The target was a DUF1788 domain-containing protein from Bacteroidota, possibly a single domain of it: MTITQLYEQLANKDFQDPTTGNLYFPAYMYMYDPEQEYQIQAEIQNIRDRLYRPNSYLNVLVIDIFQEFLSFLKGNNFGKKTKYEFFLEQETIKPEKVDESLKRDANSDRFINYLHTRIQEHFSVSGDFEVGYVLVHGFGAIFPYLRASKFLNNFEKYISSRYKIILFYPGEAKEHYNLFGLLNDENLYRAIKLLN

The starting binder was a 119-residue nanobody: QVQLVESGGGLVQAGGSLRLSCAASGSIYSAPKLGWYRQAPGKQRELVATINSLGFTNYADSVKGRFTISRDNAKNTVYLQMNSLKPEDTAVYYCRHDVGYGDEEISYWGQGTQVTVSS

Predicted complex (target, then binder):
Amino acid sequence: MTITQLYEQLANKDFQDPTTGNLYFPAYMYMYDPEQEYQIQAEIQNIRDRLYRPNSYLNVLVIDIFQEFLSFLKGNNFGKKTKYEFFLEQETIKPEKVDESLKRDANSDRFINYLHTRIQEHFSVSGDFEVGYVLVHGFGAIFPYLRASKFLNNFEKYISSRYKIILFYPGEAKEHYNLFGLLNDENLYRAIKLLN
Amino acid sequence: QVQLVESGGGLVQAGGSLRLSCAASGSIYSAPKLGWYRQAPGKQRELVATINSLGFTNYADSVKGRFTISRDNAKNTVYLQMNSLKPEDTAVYYCRHDVGYGDEEISYWGQGTQVTVSS
């Protein structure tokens, strides 16, 4: 699926219906070549702008999850310093412990709730739109601290019928996670891969 | 496939400075770890400096305070500013980019650039 075909899918009225299909979890993945990162980022903004046009009137939030994580670290203190400042200093001394701490923070309930609050704030002020999209990118830059599959597991409890979420994830189509419930029999949910 | 091209090497007198560049054929925004390594004749390749996506840097003890790694994501380029060069800094310098791909990490290496520091 090309980026143009992705736009056409998102603009499709049947796809926009929040009740479409038997989905417990309205999440989708678009996989791309890491070499195309800047092109993908530009196309995501273009998709948002085109979906806003009068004929679509779609509410679209774009999230760079890496920039959100960076803001989260800078907005939280560890003693008298921000976590960002503290980890910056510790990297030259205990880099393995910094890596462990970054993984813990990226997967923490505090960070995931921070993202949820950002989405809630966006949709609470955007009253006239019938359907919404949340487009999330930046998984390459936050790697290996937070993977898209782990993000979905952590974020599942916050997703609502007010929007569909699209994850832009660098990798190949042959990557298979518990996104379709095949390896986790306790929960059934679907993340439909948008083929590239 | 990412291709890396190093430049900026050459011959310099002790106490002098050089700036190495590593231009990538693709975006480095999604590269969680970028680095410079060096290999002197008859020695093993050793880490010189790293920088991650957050801008956190780490240096070999032998170069701390003299070398500075930086990245320019807009130009897809990583730099190594080398000051107060010593003859023992003579080596071939290699750029390395680690890139996330799915749940795995793929590493790319440049061809290397020679740095020679004369006494």
């Amino acid at each position: 699926m090309t980026i143009t075909q992705l736009y056409e899918q998102l603009a499709n009225k049947d796809f926009q219906d929040p009740t479409t299909g038997n989905l417990y979890f309205p999440a989708y993945m678009y996989m791309y070549d890491p070499e195309q990162e800047y092109q993908i980022q530009a196309e995501i903004q273009n998709i948002r702008d085109r979906l806003y046009r009068p004929n679509s009137y779609l509410n679209v939030l774009v999230i760079d999850i890496f920039q959100e994580f960076l803001s989260f670290l800078k907005g939280n203190n560890f003693g008298k310093k921000t976590k960002y400042e503290f980890f910056l200093e510790q990297e030259t001394i205990k880099p393995e412990k910094v890596d462990e701490s970054l993984k813990r923070d990226a997967n923490s309930d505090r960070f995931i709730n921070y993202l949820h609050t950002r989405i809630q704030e966006h949709f609470s002020v955007s009253g006239d739109f019938e359907v919404g999209y949340v487009l999330v990118h930046g998984f390459g830059a936050i790697f290996p601290y937070l993977r898209a599959s782990k993000f979905l597991n952590n974020f599942e409890k916050y997703i609502s019928s007010r929007y569909k979420i699209i994850l832009f994830y660098p990798g190949e189509a042959k990557e298979h996670y518990n996104l379709f419930g095949l390896l986790n029999d306790e929960n059934l949910y679907r993340a439909i891969k948008l083929l590239n | 496939q990412v291709q890396l091209v190093e430049s900026g090497g050459g011959l310099v007198q002790a106490g002098g400075s050089l700036r190495l560049s590593c231009a990538a054929s693709g975006s480095i925004y999604s590269a969680p770890k970028l680095g410079w390594y060096r290999q002197a004749p008859g020695k093993q390749r050793e880490l010189v400096a790293t920088i991650n996506s957050l801008g956190f840097t780490n240096y070999a003890d032998s170069v701390k305070g003299r070398f500075t790694i930086s990245r320019d994501n807009a130009k897809n380029t990583v730099y190594l500013q080398m000051n107060s060069l010593k003859p023992e800094d003579t080596a071939v310098y290699y750029c390395r980019h680690d890139v996330g791909y799915g749940d795995e990490e793929i590493s790319y290496w440049g061809q290397g650039t020679q740095v020679t520091v004369s006494s």

Numbering runs sequentially along each chain, without an antibody scheme. All structures and binding effects here were computed rather than measured, and may be mistaken.

The site combined target helices, a strand and several loops. The binder's CDR1 lay near the target's Glu37, Tyr38 and Phe143, CDR2 met a helical region around Phe66 and Tyr84, and CDR3 reached Arg147 and the stretch from Tyr169 to Glu172. Each variant was built on the best design so far, called the baseline.

## Variant 1: S27H and S53Y

The S27H and S53Y variant looked like a large step backward in predicted binding. In CDR1, Ser27 had rested against the target's Glu37 and Tyr38. In CDR2, Ser53 had touched the target's Phe66 and Ala141 and hydrogen-bonded to the Ala141 backbone. The variant could not be placed reliably on the target. Larger side chains may have crowded the interface, but neither change was tested alone, and both were dropped.

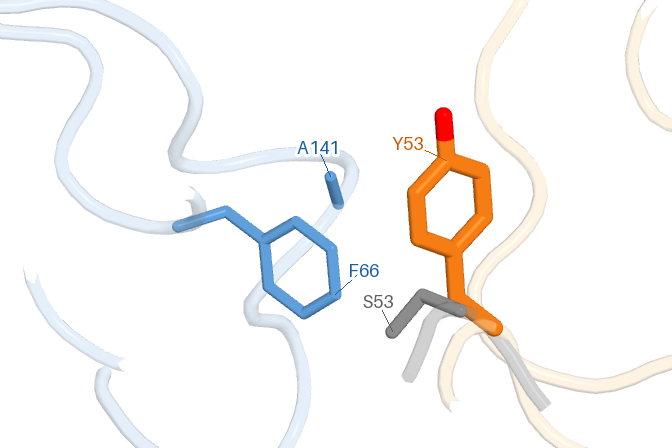
S53Y beside the target's Phe66 and Ala141, with the old side chain gray, the new one orange and target residues blue. Dashes in these pictures mark polar contacts in a single prediction; the discussion ignores those that don't recur across predictions.

## Variant 2: L54F

The L54F variant was predicted to bind about as tightly as the baseline. Leu54, in CDR2, had packed against the target's Phe66 and Leu102. Phenylalanine added Phe69, Leu70 and Tyr145 and kept the backbone hydrogen bond to Tyr84. Meanwhile, CDR1 lost contact with the target's Gln41 and Gly140, which may have offset the extra packing. The baseline stood.

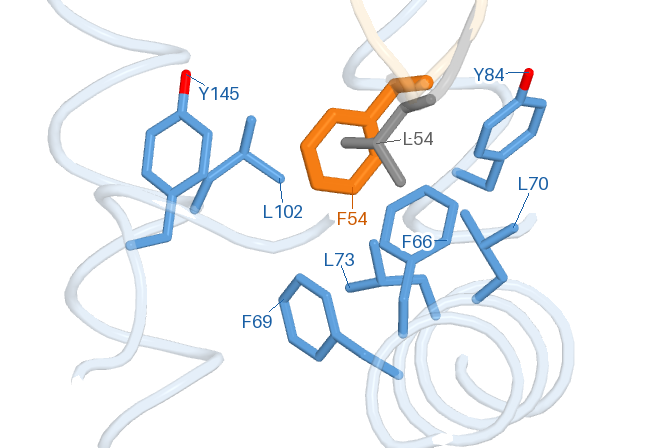
L54F among the target's Phe66, Phe69, Leu70, Leu102 and Tyr145.

## Variant 3: N58R

N58R made the nanobody a stronger binder in the prediction. Asn58, in CDR2, had only grazed the target. Arginine packed against the target's Glu91 and Pro95, formed salt bridges with Glu91 and Asp99, and hydrogen-bonded to the Pro95 backbone. Its length and positive charge probably suited this acidic patch. Elsewhere, CDR1 loosened while the binder's Glu104 paired with the target's Lys174. This variant became the baseline.

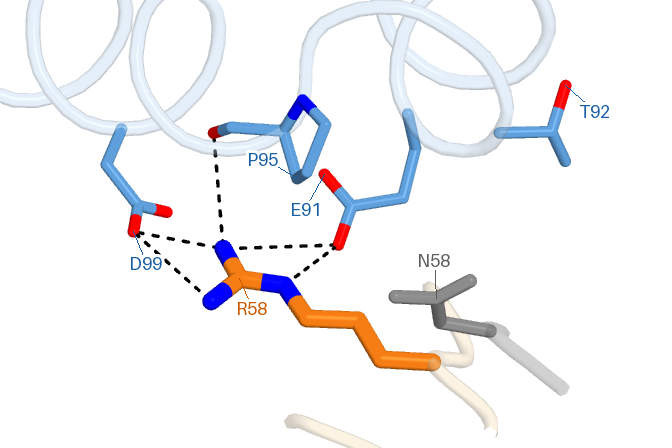
N58R near the target's Glu91, Pro95 and Asp99.

## Variant 4: Y101D

Y101D looked like a setback for predicted affinity. Tyr101, in CDR3, had lain against the target's Pro34, Gly171 and Glu172, with a hydrogen bond to Glu172. Aspartate had only a backbone hydrogen bond to the target's Tyr169, and neighboring CDR3 contacts rearranged. Placing a negative charge near Glu172 may have been unfavorable. The change was rejected.

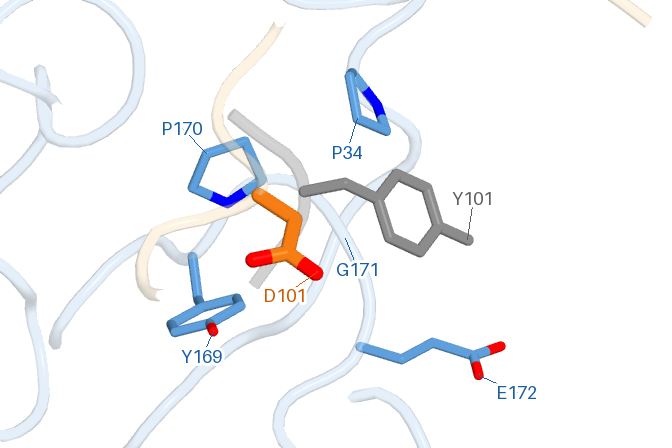
Y101D with the target's Pro34, Tyr169, Gly171 and Glu172.

## Variant 5: D103Q

The D103Q variant was expected to bind less tightly than the baseline. Asp103, in CDR3, had sat against the target's Arg147 and Lys174 and hydrogen-bonded to Tyr169. Glutamine retained only the backbone hydrogen bond to Arg147. A short, negative side chain seemed a better match for these basic neighbors than a longer, neutral one, and aspartate stayed.

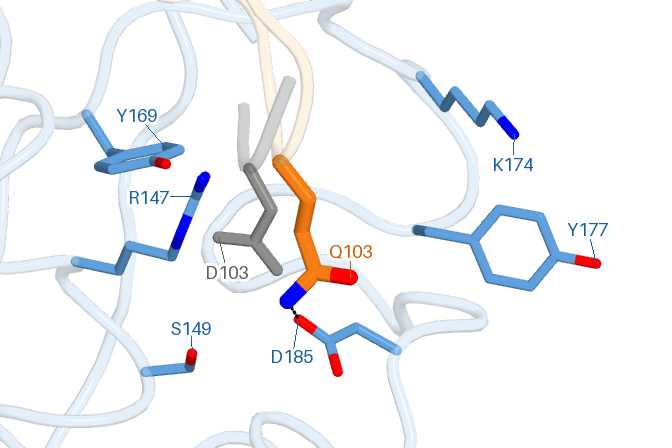
D103Q near the target's Arg147, Tyr169 and Lys174.

## Variant 6: G102L

G102L left the nanobody with weaker modelled binding. Gly102, in CDR3, had used its backbone to hydrogen-bond with the target's Tyr169 and Pro170. Leucine kept the Pro170 bond and touched Met31 and Gly171, but lost the Tyr169 bond. The binder's Glu104 also lost its salt bridge. Glycine permits backbone shapes that other residues resist, which this loop may have needed. It was retained.

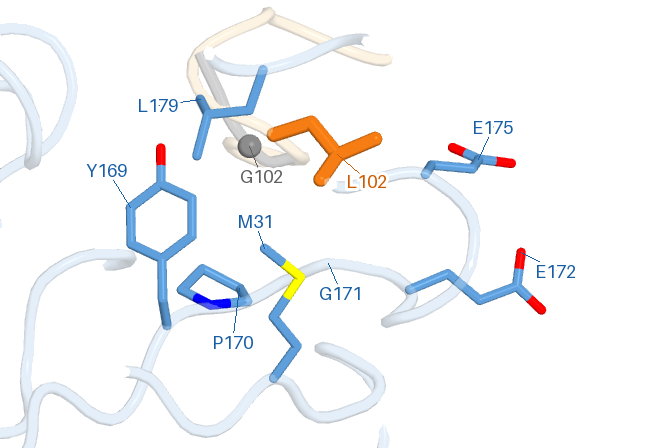
G102L beside the target's Met31, Tyr169, Pro170 and Gly171.

## Variant 7: I28V and Y29I

Together, I28V and Y29I looked like a wash in the prediction. Both CDR1 residues had only brushed the target in this baseline. Val28 made no lasting contact, whereas Ile29 settled against the target's Glu37 and Tyr38. Trading light contacts apparently mattered little, and neither change was kept.

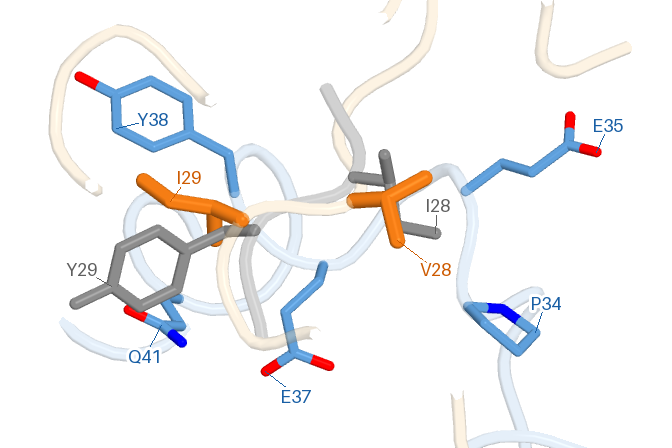
I28V and Y29I near the target's Pro34, Glu35, Glu37 and Tyr38.

## Variant 8: N52V

The N52V variant had a lower predicted affinity than the baseline. Asn52, in CDR2, had hydrogen-bonded to the target's Tyr145. Valine's side chain cannot form such a bond, and it found no stable contact instead. The binder's Tyr101 also lost its hydrogen bond to the target's Glu172. A polar group seemed useful here, so asparagine stayed.

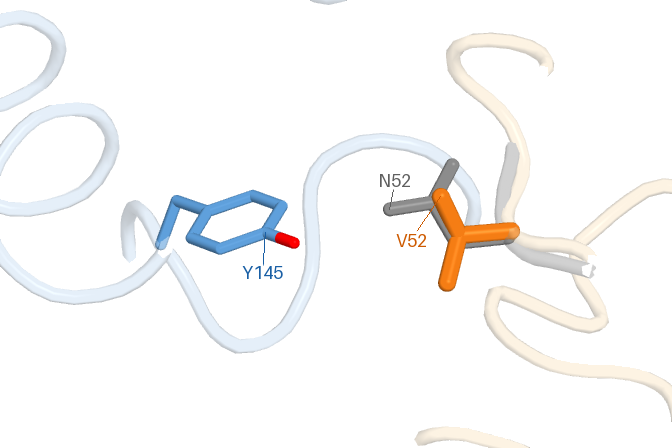
N52V beside the target's Tyr145.

## Variant 9: P32F and L54F

P32F with L54F gave a stronger binder by prediction. In CDR1, Pro32 had touched the target's Phe143, and phenylalanine reached Pro144 as well. In CDR2, Phe54 kept leucine's contacts with the target's Phe66, Leu70 and Leu102 and added Phe69, Leu73 and Tyr145. The binder's Asp103 gave up some contact.

Broader hydrophobic packing plausibly explained the gain. However, L54F alone had been neutral on an earlier baseline and P32F was never tested alone, so the credit belonged to the pair. Both joined N58R in the new baseline.

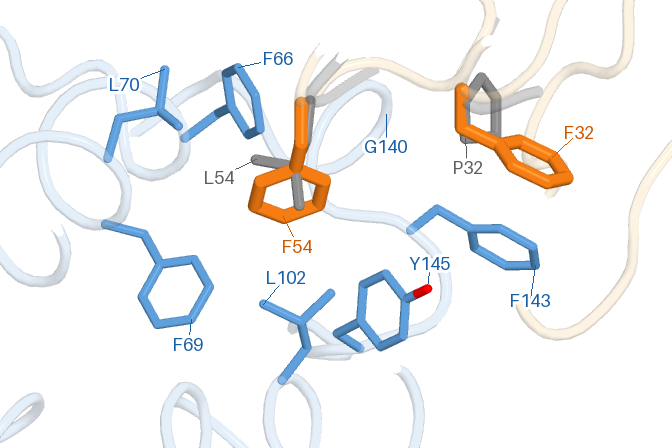
P32F and L54F with the target's Phe66, Phe69, Leu70, Leu102, Phe143 and Tyr145.

## Variant 10: Y101N and E104D

The Y101N and E104D variant came out level with the baseline in predicted binding. In CDR3, Asn101 still touched the target's Pro34 but lost Gly171 and Glu172, while Asp104 preserved the salt bridge to Lys174. The tyrosine ring thus appeared dispensable here, hinting that charge had been the trouble with Y101D. Neither change was adopted.

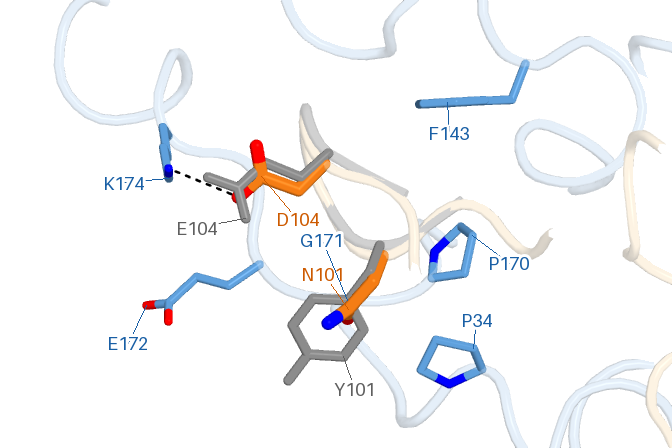
Y101N and E104D near the target's Pro34, Gly171, Glu172 and Lys174.

## Variant 11: S30G

The S30G variant was computed to bind about as well as the baseline. Ser30, in CDR1, had leaned on the target's Glu37, which glycine scarcely reached. The binder's Ser27 picked up contact with the target's Tyr38. The serine at position 30 seemed to contribute little, though it remained in the baseline.

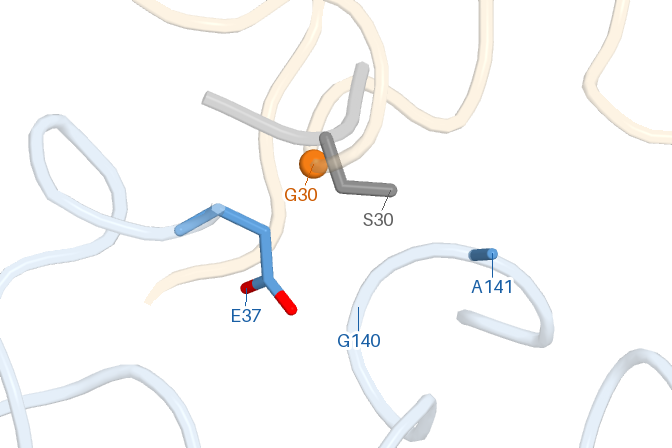
S30G near the target's Glu37, Gly140 and Ala141.

## Variant 12: E104D

E104D alone left predicted binding essentially unchanged. This time the shorter CDR3 side chain missed the salt bridge to the target's Lys174 and merely skimmed Phe143. That bridge therefore seemed to be worth little, as is common for charge pairs exposed to water. Glutamate stayed.

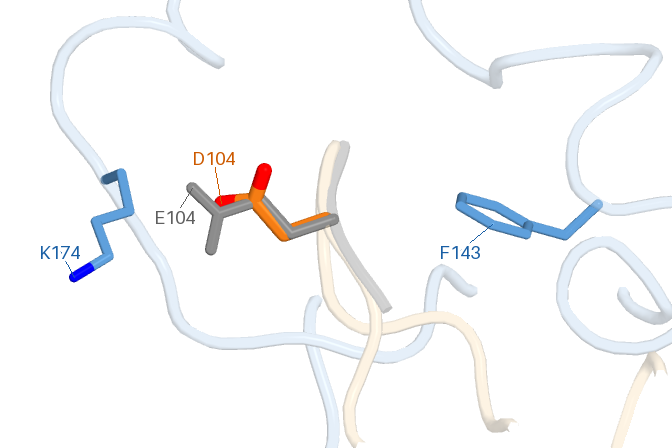
E104D with the target's Phe143 and Lys174.

## Variant 13: F54I

F54I looked like a step backward for modelled affinity. Isoleucine kept much of this CDR2 position's packing and added some against the target's Tyr84, but no longer reached Phe69 or Leu73. Leucine had once matched phenylalanine, so size alone was an incomplete explanation, and isoleucine's branching near the backbone may have fitted less well. Phe54 was retained.

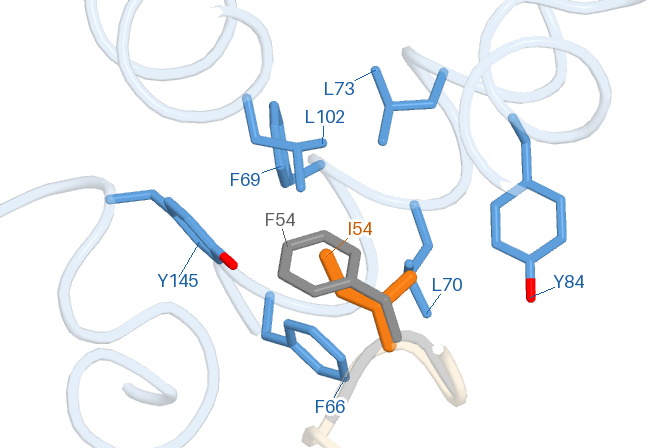
F54I among the target's Phe66, Phe69, Leu70, Leu73 and Tyr84.

## Variant 14: E105V

The E105V variant was predicted to hold the target about as tightly as the baseline. Glutamate and valine both rested on the target's Phe143, suggesting that this CDR3 contact did not depend on charge. The binder's Asp103 lost its backbone hydrogen bond to the target's Arg147 without evident cost. The baseline stood.

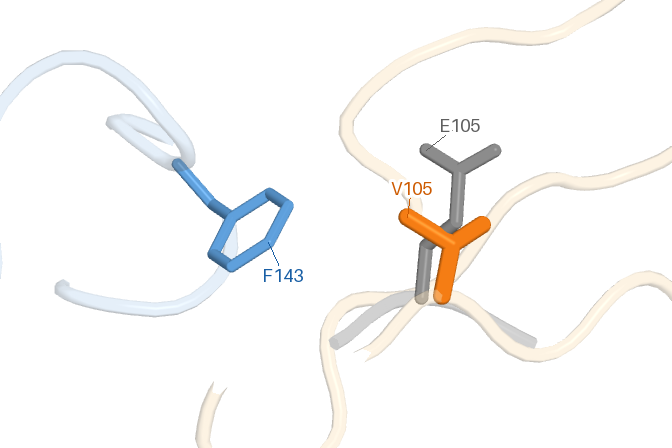
E105V beside the target's Phe143.

## Variant 15: F56W

F56W left the nanobody an equally good binder in the model. Phe56, in CDR2, had covered the target's Tyr84, Phe87, Leu88, Glu91 and Val98. Tryptophan lost Val98 and gained a hydrogen bond to Tyr84, while the binder's Phe54 lost its own bond to that residue. Either ring seemed to suit this largely hydrophobic surface, and phenylalanine stayed.

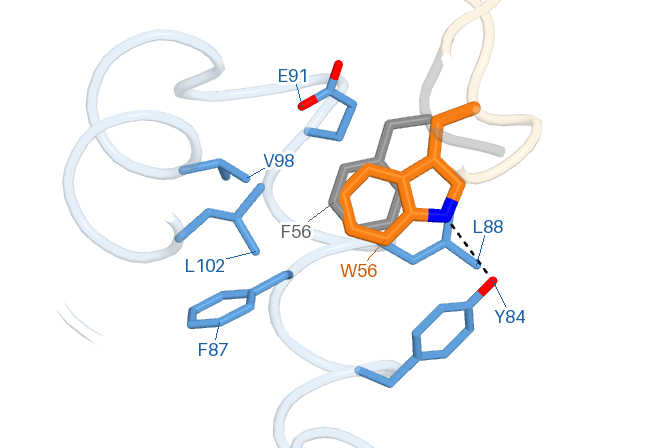
F56W against the target's Tyr84, Phe87, Leu88, Glu91 and Val98.

## Variant 16: S27Q and F54M

The S27Q and F54M variant looked like a loss in predicted affinity. In CDR1, Gln27 gave up serine's packing and hydrogen bond with the target's Glu35. In CDR2, Met54 touched the target's Phe66, Leu70 and Tyr84 but lost Phe69, Leu73, Leu102 and Tyr145. Either loss could have been responsible, and both changes were discarded.

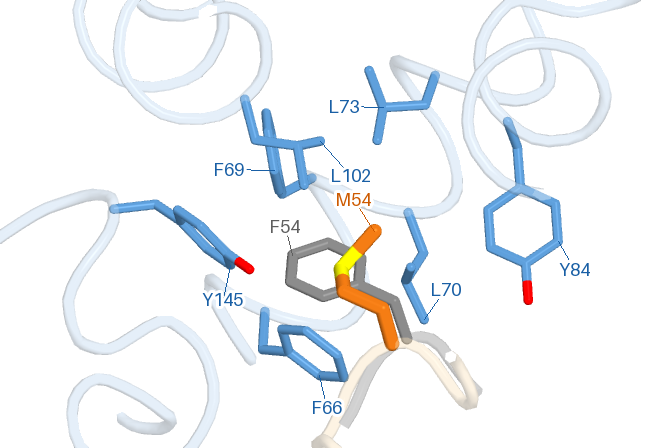
F54M among the target's Phe66, Phe69, Leu70, Leu73, Tyr84, Leu102 and Tyr145.

## Variant 17: F54S

The F54S variant was predicted to bind far less tightly than the baseline. Phe54 had filled the target's hydrophobic pocket around Phe66, Leu70 and Leu102. With serine, no dependable binding arrangement emerged. A small polar side chain presumably left the pocket empty and removed an anchor for CDR2. The change was rejected.

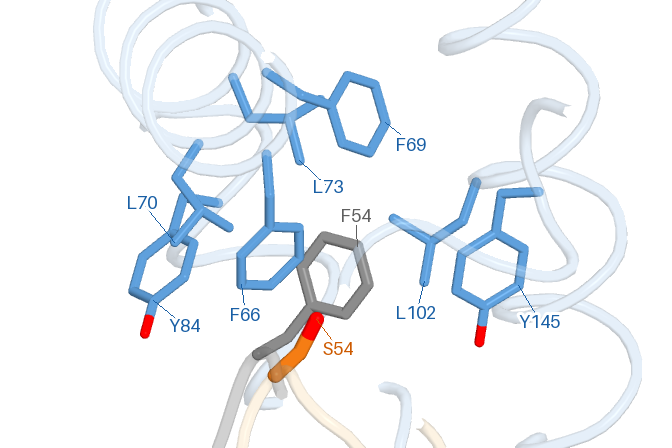
F54S with the target's Phe66, Phe69, Leu70, Leu73, Leu102 and Tyr145.

## What the predictions favored

The best design carried P32F, L54F and N58R: QVQLVESGGGLVQAGGSLRLSCAASGSIYSAFKLGWYRQAPGKQRELVATINSFGFTRYADSVKGRFTISRDNAKNTVYLQMNSLKPEDTAVYYCRHDVGYGDEEISYWGQGTQVTVSS

Its interface was modelled with confidence, and its predicted binding was far better than that of the starting nanobody.

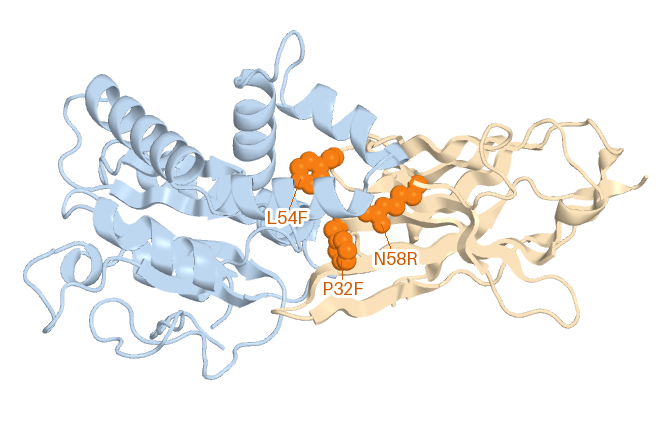
The whole final complex, with the target pale blue, the binder pale orange and side chains that differ from the start shown as orange spheres.

The predictions favored an interface anchored by CDR2. Binder position 54 called for a large hydrophobic side chain in the pocket around the target's Phe66, Leu70 and Leu102, with phenylalanine there and at position 32 giving the best combination. Phenylalanine or tryptophan served at 56, and a polar asparagine was preferred to valine at 52. Arginine at 58, facing the target's Glu91 and Asp99, was the only single change to improve predicted binding.

In CDR3, the models favored glycine at 102 for backbone bonding and aspartate at 103 beside the target's Arg147. Binder positions 28 to 30, 104 and 105 tolerated the changes tried. The predictions argued against serine or isoleucine at 54, aspartate at 101, leucine at 102, a neutral glutamine at 103, and enlarging the serines at 27 and 53 together.